Fitting an antibody to mycoredoxin

The site on this mycoredoxin from Chloroflexota mixes two kinds of chemistry. Aromatic rings and a proline offer surfaces to bury, while nearby arginines and a lysine carry charges that need water or polar partners. An antibody variable fragment (Fv) must accommodate both. Every structure and effect described here is a prediction, and none rests on a binding measurement.

Target sequence: MKNNITIYGAYWCPDCRRSKRFLSEYQIAYNWIDIEQDDEARAYVEKLNHGKRIIPTITFGDGSFLVEPSNAELAKKLNLATQDAHSFHDVTIIGAGRPG

Starting Fv: VH: EVKLHQSGAELVNPGASVKISCKAPGYISSKSYMEWVKQRPGHGLEWIGEIQPEKGTINYNEKFKDKATFTADTSSNTAYMQLSSLTSDDSAVYYCAKLSQGYWGQGTTVTVSS VL: DIELTQSPSSMYASLGERVTITCKASQDILGYLNWFQQKPGKSPKTLIYHANKLLDGVPSRFSGSGSGQDYSLIISSLEFEDMGIYYCLQLLDLPFTFGGGTKLELK

Modelled complex:
């Protein structure tokens, strides 16, 4: 998995906020693109979703993507140990290099 | 410029109910949430809750879950908030808003008589 | 609930001065912060969304900055029509919460 993670979404979107919060808690860097402000990004999201504007759509450096993922699906995709698996993380949150 | 249009001021008796409407123009998406906000002099602003008109998803602030009821009519682009069992503490200006997009209604003053 | 603390609670400033108003969140809000203005007897008017993005039709003398827990609204050169009360609002987590406001008065 590469650091080239991009979240396509919108400011009003609750699922977008959830995914951003999850990645931030694990101190995983991502690019944020607001599809309401970027016509090319909006078209790309629609292309990935068979013409539908479904957000969040999250792309990864390996060319794969997830659509409206749960935190568990994100954790699995990123090979993260969630909560309590703490050998490389802060006391409450597991991720690379995160502070507590 | 006001983008959302609310129903007019209400003077009501204690224990009654009131229903406030909020109409959005057709160019404002029904996929985003309509928020409701209470403002009282000296008490600041309080978020009451929100409704997503297209799917009907509703989230209430726990403080208001037994006070406010949200509905929406997507065919008319109108959202509604009903306030029940009114007391003097419910006297306030109530706004509808699409907070993330920065749209506000003009406000509806509710006065609960003593 | 996420608390927002605005500073100062009130201030006086002269026309043409640079004004800075701050908002501190009780936790990281990931830039999910709006600024809005309210004049006496009027409905709120949003100035800034997503920490630093200017809403269409808002004068360019307004700007926003900040990240994490610390945010600022800046008026580069105060105008007469800028009198009023300024609020921050967080939109990361429910319930959405407001700052206590900053009353801006002209000297």
């Amino acid at each position: 998995m590469k650091n080239n993670i991009t979240i396509y979404g919108a400011y009003w979107c609750p699922d977008c906020r959830r995914s951003k919060r999850f990645l931030s808690e694990y101190q995983i860097a991502y690019n944020w693109i607001d599809i309401e402000q970027d016509d090319e990004a909006r078209a790309y999201v629609e292309k990935l979703n068979h013409g539908k504007r479904i957000i969040p759509t999250i792309t990864f450096g390996d060319g794969s993507f997830l659509v409206e993922p749960s935190n568990a699906e994100l954790a699995k995709k990123l090979n993260l140990a969630t909560q309590d698996a703490h050998s490389f993380h802060d006391v409450t949150i597991i991720g690379a290099g995160r502070p507590g | 410029e006001v983008k959302l249009h609310q129903s007019g001021a209400e003077l009501v008796n204690p224990g009654a109910s009131v229903k406030i409407s909020c109409k959005a123009p057709g160019y404002i998406s029904s996929k985003s949430y309509m928020e409701w906000v209470k403002q009282r002099p000296g008490h600041g602003l309080e978020w009451i809750g929100e409704i997503q008109p297209e799917k009907g998803t509703i989230n209430y602030n726990e403080k208001f879950k037994d006070k406010a009821t949200f509905t929406a009519d997507t065919s008319s682009n109108t959202a509604y908030m009903q306030l029940s069992s009114l007391t003097s503490d419910d006297s306030a200006v109530y706004y509808c808003a699409k907070l993330s997009q920065g749209y506000w209604g003009q406000g509806t003053t509710v006065t609960v008589s003593s | 609930d996420i608390e927002l603390t605005q500073s100062p609670s009130s201030m006086y400033a002269s026309l043409g001065e640079r004004v800075t108003i701050t908002c501190k969140a009780s936790q990281d809000i990931l830039g999910y912060l709006n600024w809005f203005q309210q004049k006496p007897g009027k409905s709120p008017k949003t100035l800034i969304y997503h920490a630093n993005k200017l809403l269409d039709g808002v004068p360019s003398r307004f700007s926003g900055s900040g990240s994490g827990q610390d945010y600022s609204l800046i008026i580069s050169s105060l105008e007469f029509e800028d009198m009023g009360i300024y609020y921050c609002l967080q939109l990361l987590d429910l319930p959405f919460t407001f700052g206590g406001g900053t009353k801006l008065e002209l000297k």

Numbering runs sequentially along each chain. Antibody residues are marked heavy-chain or light-chain, and all others belong to the target. Each candidate is built from and compared with the reference, the best design so far.

Problem: Light-chain Tyr32, in CDR-L1, lies against Tyr11, Arg17 and Lys20 and hydrogen-bonds to Lys20. Light-chain Leu91, in CDR-L3, touches Tyr11. What follows from phenylalanine in place of Tyr32 and methionine in place of Leu91, both in the light chain?

Solution: The candidate is expected to be a much weaker binder, and has no reliable modelled pose. Phenylalanine lacks the hydroxyl to engage Lys20, but either mutation could be responsible.

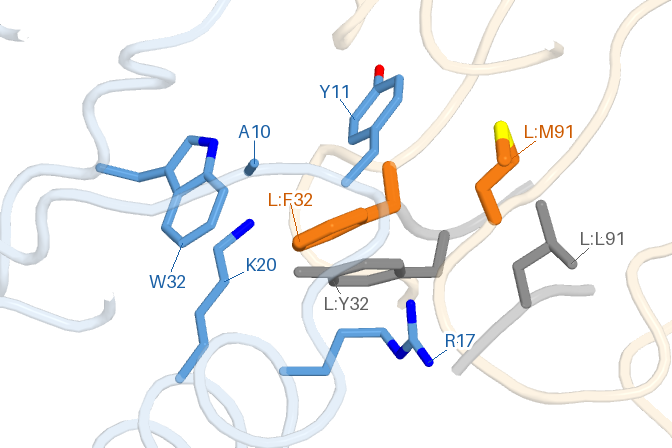
Light-chain Phe32 and Met91 near Tyr11, Arg17 and Lys20, with old side chains gray, new ones orange and target residues blue. Here and below, any dashes link polar atoms that lie close in one sampled model; the text goes by what most predictions agree on, which may be fewer bonds.

Problem: Heavy-chain Tyr33, in CDR-H1, rests on Pro14. Light-chain His50, in CDR-L2, meets Tyr11 through packing and a backbone hydrogen bond. What about phenylalanine in place of heavy-chain Tyr33, serine in place of light-chain Tyr32 and valine in place of light-chain His50?

Solution: These mutations are expected to reduce affinity sharply. No dependable pose emerges, perhaps because two rings flanking Tyr11 disappear together.

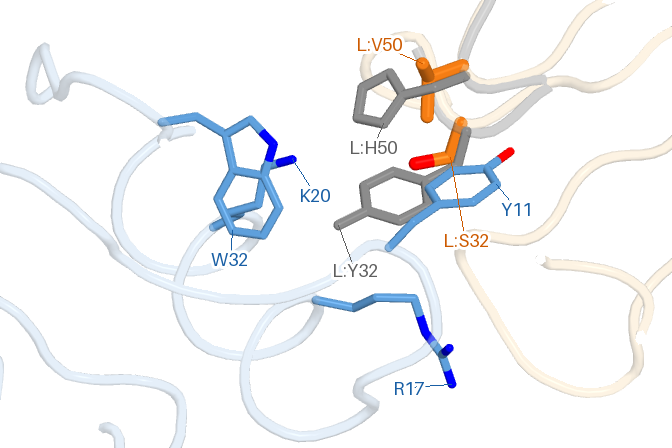
Light-chain Ser32 and Val50 with Tyr11, Arg17 and Lys20.

Problem: Heavy-chain Ser100, in CDR-H3, touches Tyr11 and Trp12, and light-chain Tyr49, in the framework, touches Tyr11. How do glycine in place of the serine and isoleucine in place of that framework tyrosine fare?

Solution: A weaker binder is expected. The isoleucine still meets Tyr11, but the glycine only grazes the two rings. New contacts, heavy-chain Gln101 with Trp12 and light-chain His50 with Trp32, apparently fail to compensate.

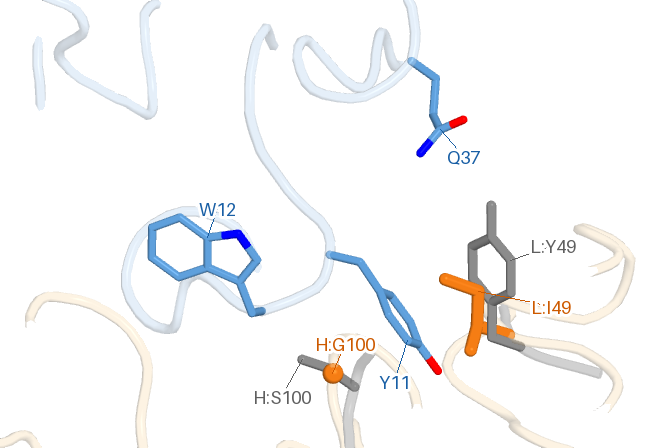
Heavy-chain Gly100 and light-chain Ile49 near Tyr11 and Trp12.

Problem: What happens with histidine in place of heavy-chain Ser32, which brushes Trp12, and glycine in place of heavy-chain Tyr33, which covers Pro14?

Solution: Affinity is expected to stay about the same. The histidine packs against Trp12 and heavy-chain Lys55 gains a salt bridge to Asp15, while the glycine leaves Pro14 and light-chain Leu30 leaves Lys20. Gains and losses may cancel.

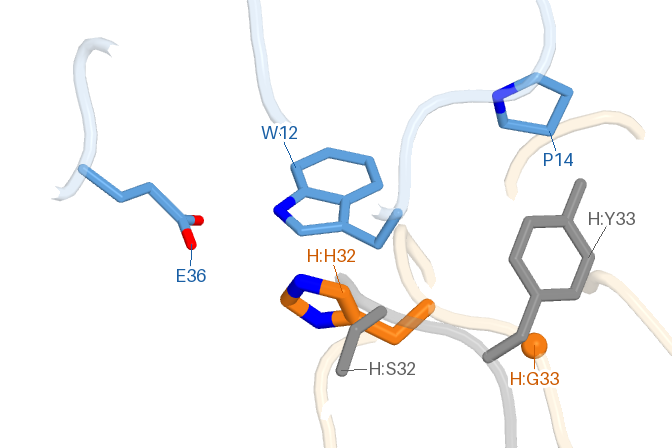
Heavy-chain His32 and Gly33 near Trp12 and Pro14.

Problem: Light-chain Leu92 hydrogen-bonds to Arg17 through the backbone. What is the effect of tyrosine in place of this leucine, with leucine in place of light-chain Tyr32, the partner of Lys20?

Solution: The expected result is a far weaker binder, with no trustworthy pose. Leucine cannot hydrogen-bond to Lys20 through its side chain, and the added ring might crowd Arg17.

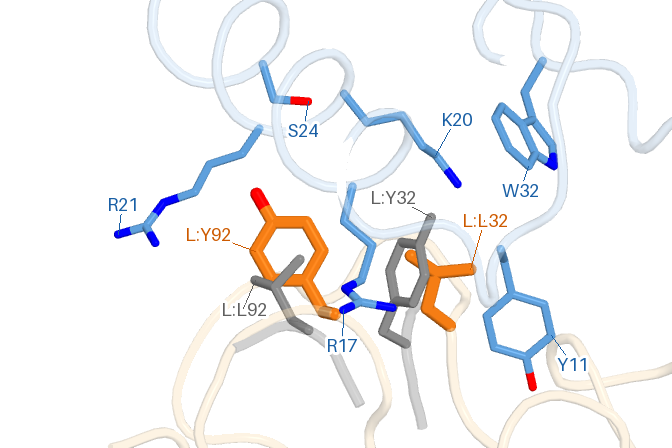
Light-chain Leu32 and Tyr92 near Tyr11, Arg17, Lys20 and Arg21.

Problem: Light-chain Gly31 only skims Tyr11, beside the more extensive contacts of light-chain Tyr32. How does the loop respond to leucine in place of the glycine and tryptophan in place of its neighbor?

Solution: The pair is expected to reduce affinity greatly. The complex cannot be modelled with confidence, so crowding by two larger side chains is only a guess.

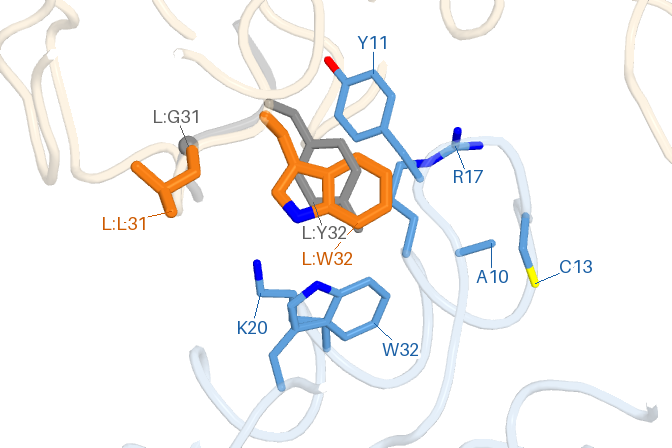
Light-chain Leu31 and Trp32 near Tyr11, Arg17 and Lys20.

Problem: Light-chain Asn34 touches and hydrogen-bonds to Tyr11. What comes of histidine in place of this asparagine, with glutamine in place of light-chain Tyr32, which also borders Tyr11?

Solution: This candidate is expected to be a much weaker binder, and its placement is uncertain. Both replacements can form hydrogen bonds, but their shapes may not suit Tyr11.

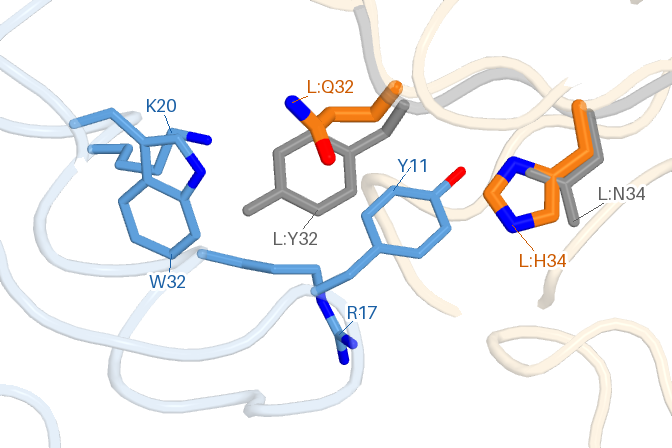
Light-chain Gln32 and His34 with Tyr11, Arg17 and Lys20.

Problem: Heavy-chain Gln52, in CDR-H2, has no lasting target contact. What about tryptophan in place of this glutamine, and aspartate in place of light-chain Gly31, at the edge of Tyr11?

Solution: The mutations are expected to enhance affinity, and both enter the reference. The tryptophan reaches Pro14, while the aspartate only grazes Tyr11. Aromatic faces pack well against proline, making the tryptophan the likelier contributor, though it is not tested alone.

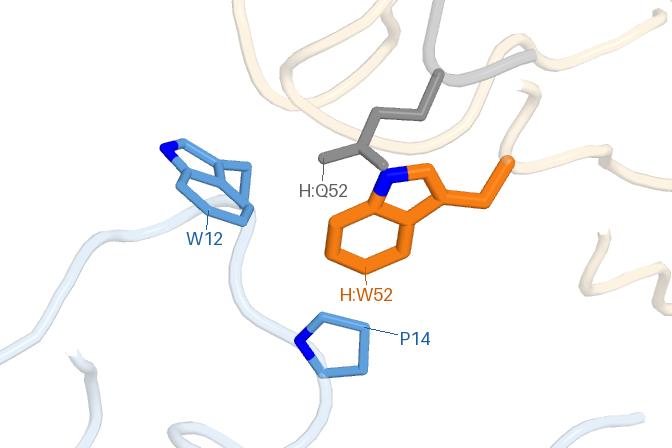
Heavy-chain Trp52 beside Trp12 and Pro14.

Problem: Heavy-chain Gln101 brushes Trp12, light-chain Asp31 brushes Tyr11, and light-chain Tyr32 bonds to Lys20. What follows from lysine, tyrosine and phenylalanine in place of them, respectively?

Solution: A far weaker binder is expected. The Fv adopts a different pose, with the lysine on Val91, the tyrosine on Ala81, Thr82 and Gln83, and the phenylalanine on Phe22, Tyr26, Ala75 and Leu80. This move suggests a poorer fit at the original site.

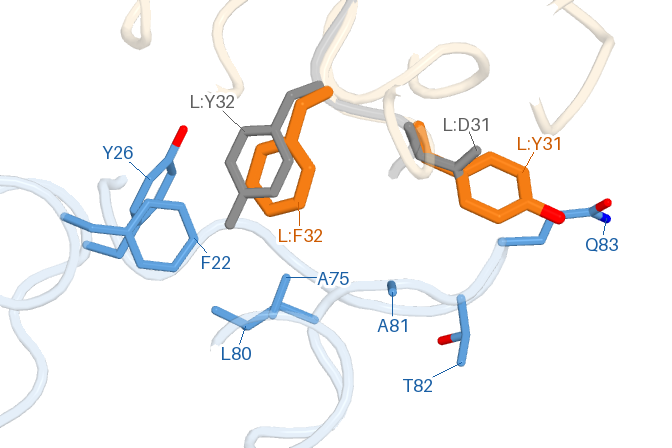
Light-chain Tyr31 and Phe32 with Phe22, Tyr26, Leu80 and Thr82.

Problem: Consider threonine in place of heavy-chain Tyr33, on Pro14, and threonine in place of light-chain Leu94, which has no persistent target contact. How does this candidate compare?

Solution: It is expected to be a stronger binder and becomes the reference. Heavy-chain Thr33 keeps the Pro14 contact, and light-chain Thr94 grazes Arg17. Heavy-chain Trp52 gains Asp15, heavy-chain Lys55 pairs with Glu68, and light-chain Leu92 takes over from light-chain Leu30 on Arg21. The smaller heavy-chain side chain may let the tryptophan settle closer.

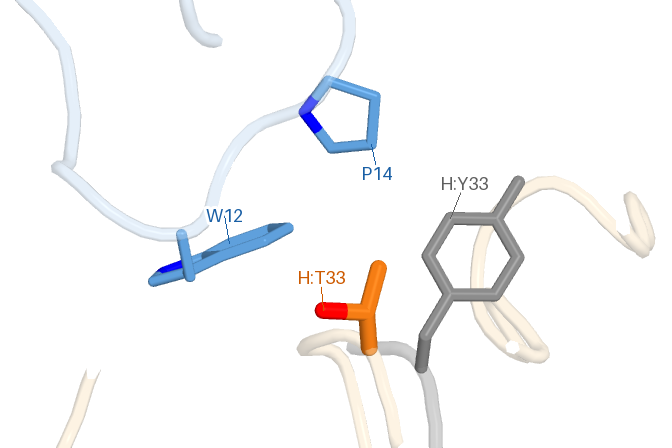
Heavy-chain Thr33 next to Trp12 and Pro14.

Problem: Heavy-chain Trp52 now spans Trp12, Pro14 and Asp15, with heavy-chain Thr33 also on Pro14. What happens with histidine in place of heavy-chain Trp52 and methionine in place of both heavy-chain Thr33 and light-chain Tyr32?

Solution: Together they are expected to reduce affinity severely. Neither new heavy-chain residue holds the target, and the salt bridge to Glu68 goes. Light-chain Met32 touches Tyr11 and Arg17 but not Lys20, which gains a backbone hydrogen bond with light-chain Leu30. Uncovering Pro14 plausibly contributes to the loss.

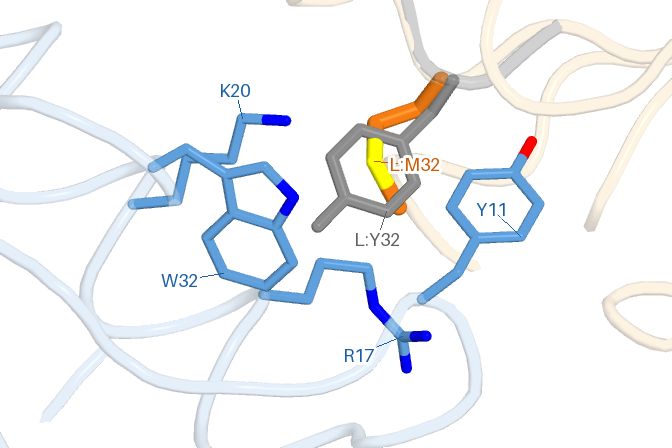
Light-chain Met32 near Tyr11, Arg17 and Lys20.

Problem: Heavy-chain Ser32 now rests on Trp12. What about asparagine in place of this serine, with isoleucine in place of light-chain Tyr32, amid Tyr11, Arg17 and Lys20?

Solution: The candidate is expected to be a much weaker binder. Both replacements touch the same partners, but the Lys20 hydrogen bond is gone. Light-chain Leu91 leaves Tyr11, and light-chain Leu92 loses its bond to Arg17. Branched isoleucine may disturb the neighboring loop.

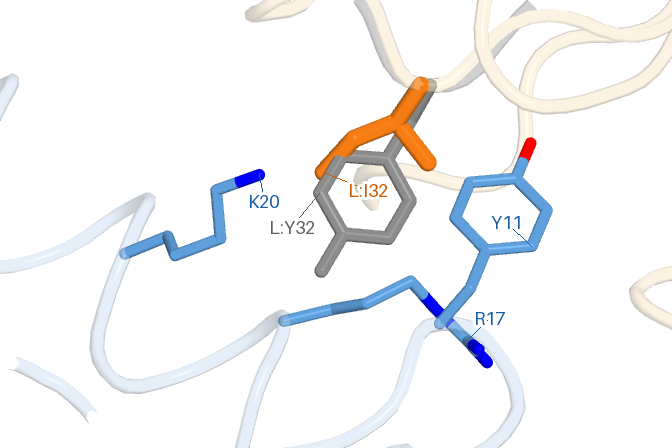
Light-chain Ile32 with Tyr11, Arg17 and Lys20.

Problem: Light-chain Leu92 lies against Arg21 and makes backbone hydrogen bonds with Arg17 and Arg21, while light-chain Thr94 skims Arg17. How do histidine in place of the leucine and arginine in place of the threonine fare?

Solution: They are expected to reduce affinity greatly, and no convincing pose remains. Repulsion between the added arginine and the target's arginines is one possible cause.

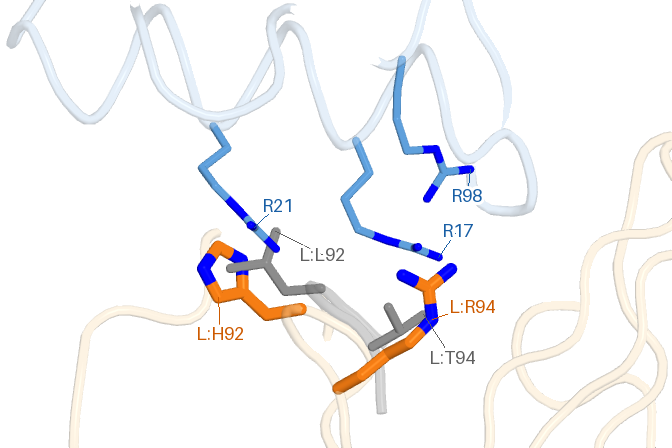
Light-chain His92 and Arg94 near Arg17 and Arg21.

Problem: Light-chain Asp93 forms a salt bridge with Arg21, whereas heavy-chain Ser30 and Leu99 have no steady target partner. What follows from isoleucine, threonine and aspartate in place of them, respectively?

Solution: Little change in affinity is expected. The heavy-chain replacements stay clear of the target, while the isoleucine and light-chain Leu30 lie against Arg21. Packing along arginine's carbon chain may offset the lost salt bridge.

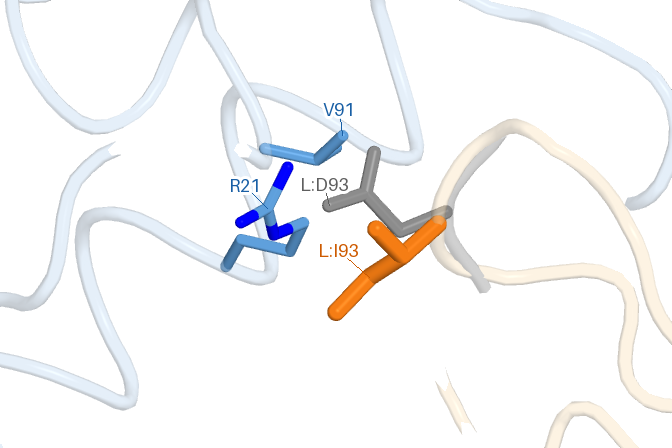
Light-chain Ile93 beside Arg21.

Problem: What is the effect of threonine in place of heavy-chain Ser32, on Trp12, with methionine in place of light-chain Tyr32, on Tyr11, Arg17 and Lys20?

Solution: This candidate is expected to bind about as well as the reference. Both keep their packing partners, although the Lys20 hydrogen bond and the bond from light-chain Leu92 to Arg17 disappear. Flexible methionine can apparently fill this space, so its earlier poor showing probably owes much to the accompanying heavy-chain mutations.

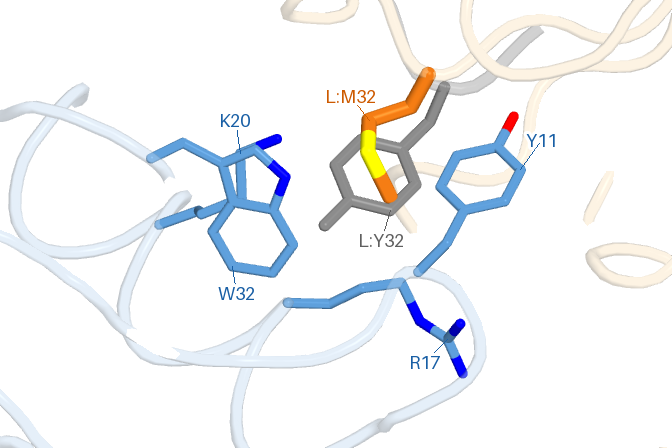
Light-chain Met32 among Tyr11, Arg17 and Lys20.

Problem: Light-chain Tyr32 and Leu91 both lean on Tyr11. What comes of asparagine in place of the first and isoleucine in place of the second?

Solution: A far weaker binder is expected. The asparagine hydrogen-bonds to Lys20 but loses the packing, and the isoleucine only brushes Tyr11 and Arg17. Light-chain Leu33 and Asn34 lose their hydrogen bonds to Tyr11. Bonding to Lys20 seems insufficient when Tyr11 is poorly held.

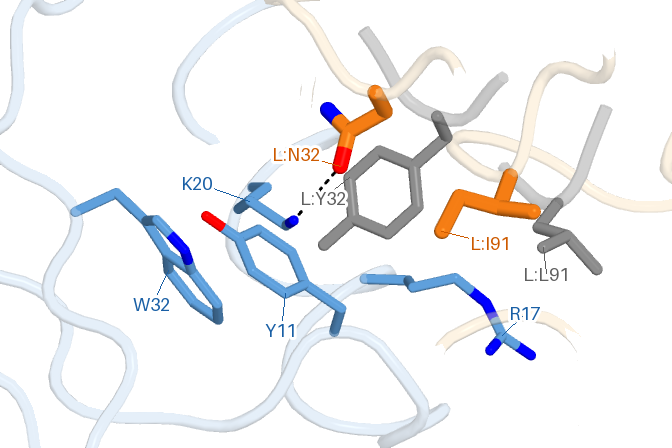
Light-chain Asn32 and Ile91 near Tyr11, Arg17 and Lys20.

Problem: Take alanine in place of light-chain Leu91, on Tyr11, isoleucine in place of light-chain Asp93, paired with Arg21, and aspartate in place of heavy-chain Leu99, which lacks a steady contact. How do they fare?

Solution: The combination is expected to enhance affinity, and all three join the reference. The alanine grazes Tyr11 and Arg17, the isoleucine packs against Arg21, and the aspartate has no steady partner. Heavy-chain Trp52 gains Cys13, while heavy-chain Ser100 leaves Trp12. The other two mutations appeared in a neutral candidate, which points to the alanine, although that candidate also carried heavy-chain Thr30. The contacts offer no clear explanation.

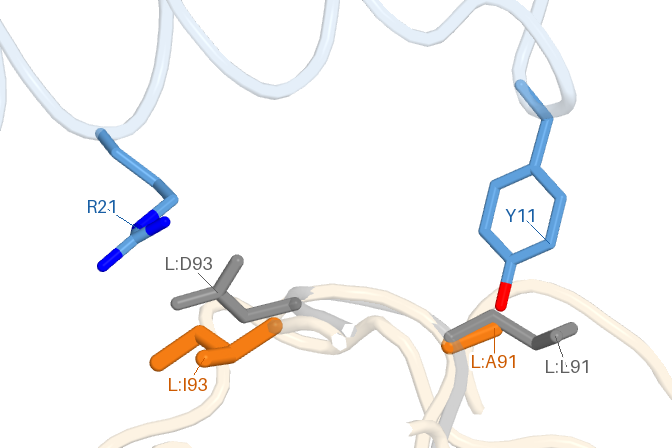
Light-chain Ala91 and Ile93 near Tyr11 and Arg21.

Problem: Heavy-chain Trp52 covers Trp12 through Asp15, heavy-chain Ser29 has no lasting contact, and light-chain Leu33 skims Tyr11. What about glutamate, alanine and phenylalanine in place of them, respectively?

Solution: The candidate is expected to be a much weaker binder. The pose shifts, leaving the glutamate just brushing Pro14 and the alanine without a partner. The phenylalanine gains a backbone hydrogen bond to Tyr11 as light-chain His50 loses one. Trading a broad ring for negative charge near Asp15 is a likely cost.

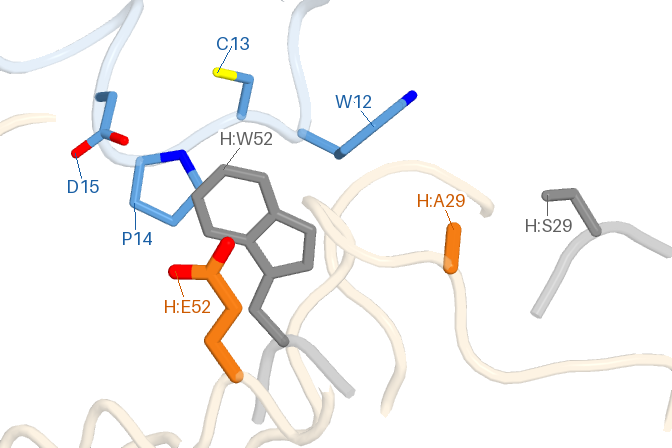
Heavy-chain Glu52 and Ala29 with Trp12, Cys13, Pro14 and Asp15.

The best design carries heavy-chain Thr33, Trp52 and Asp99 with light-chain Asp31, Ala91, Ile93 and Thr94. It is expected to be a much stronger binder than the starting Fv, and its interface is modelled with confidence.

Final Fv: VH: EVKLHQSGAELVNPGASVKISCKAPGYISSKSTMEWVKQRPGHGLEWIGEIWPEKGTINYNEKFKDKATFTADTSSNTAYMQLSSLTSDDSAVYYCAKDSQGYWGQGTTVTVSS VL: DIELTQSPSSMYASLGERVTITCKASQDILDYLNWFQQKPGKSPKTLIYHANKLLDGVPSRFSGSGSGQDYSLIISSLEFEDMGIYYCLQALITPFTFGGGTKLELK

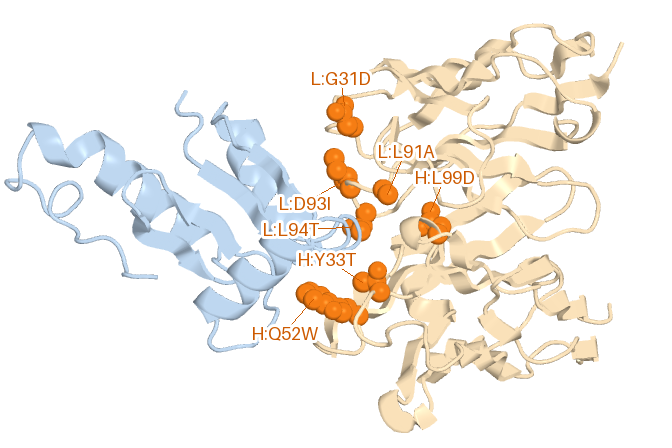
The final complex, with the target pale blue, the Fv pale orange and side chains that differ from the start as orange spheres.

The predictions favor enclosing Tyr11 with light-chain Tyr32, Asn34, Tyr49 and His50 and heavy-chain Ser100. At light-chain 32 they favor tyrosine, which combines packing with a hydrogen bond to Lys20. Only methionine matches it, in one combination, although that position is never changed alone. Over Trp12 through Asp15, they favor a broad aromatic at heavy-chain 52 beside a compact threonine at heavy-chain 33.

Around the basic residues, the favored design combines packing by light-chain Leu30, Leu92, Ile93 and Phe96 with a backbone hydrogen bond from light-chain Leu92 to Arg17, and has a small alanine at light-chain 91. Heavy-chain Glu50 pairs with Arg17 and heavy-chain Lys55 with Glu68, while a salt bridge to Arg21 appears optional. The predictions argue against combinations that strip packing from Tyr11, remove the tryptophan over Pro14, or add rings or positive charge beside the target's arginines.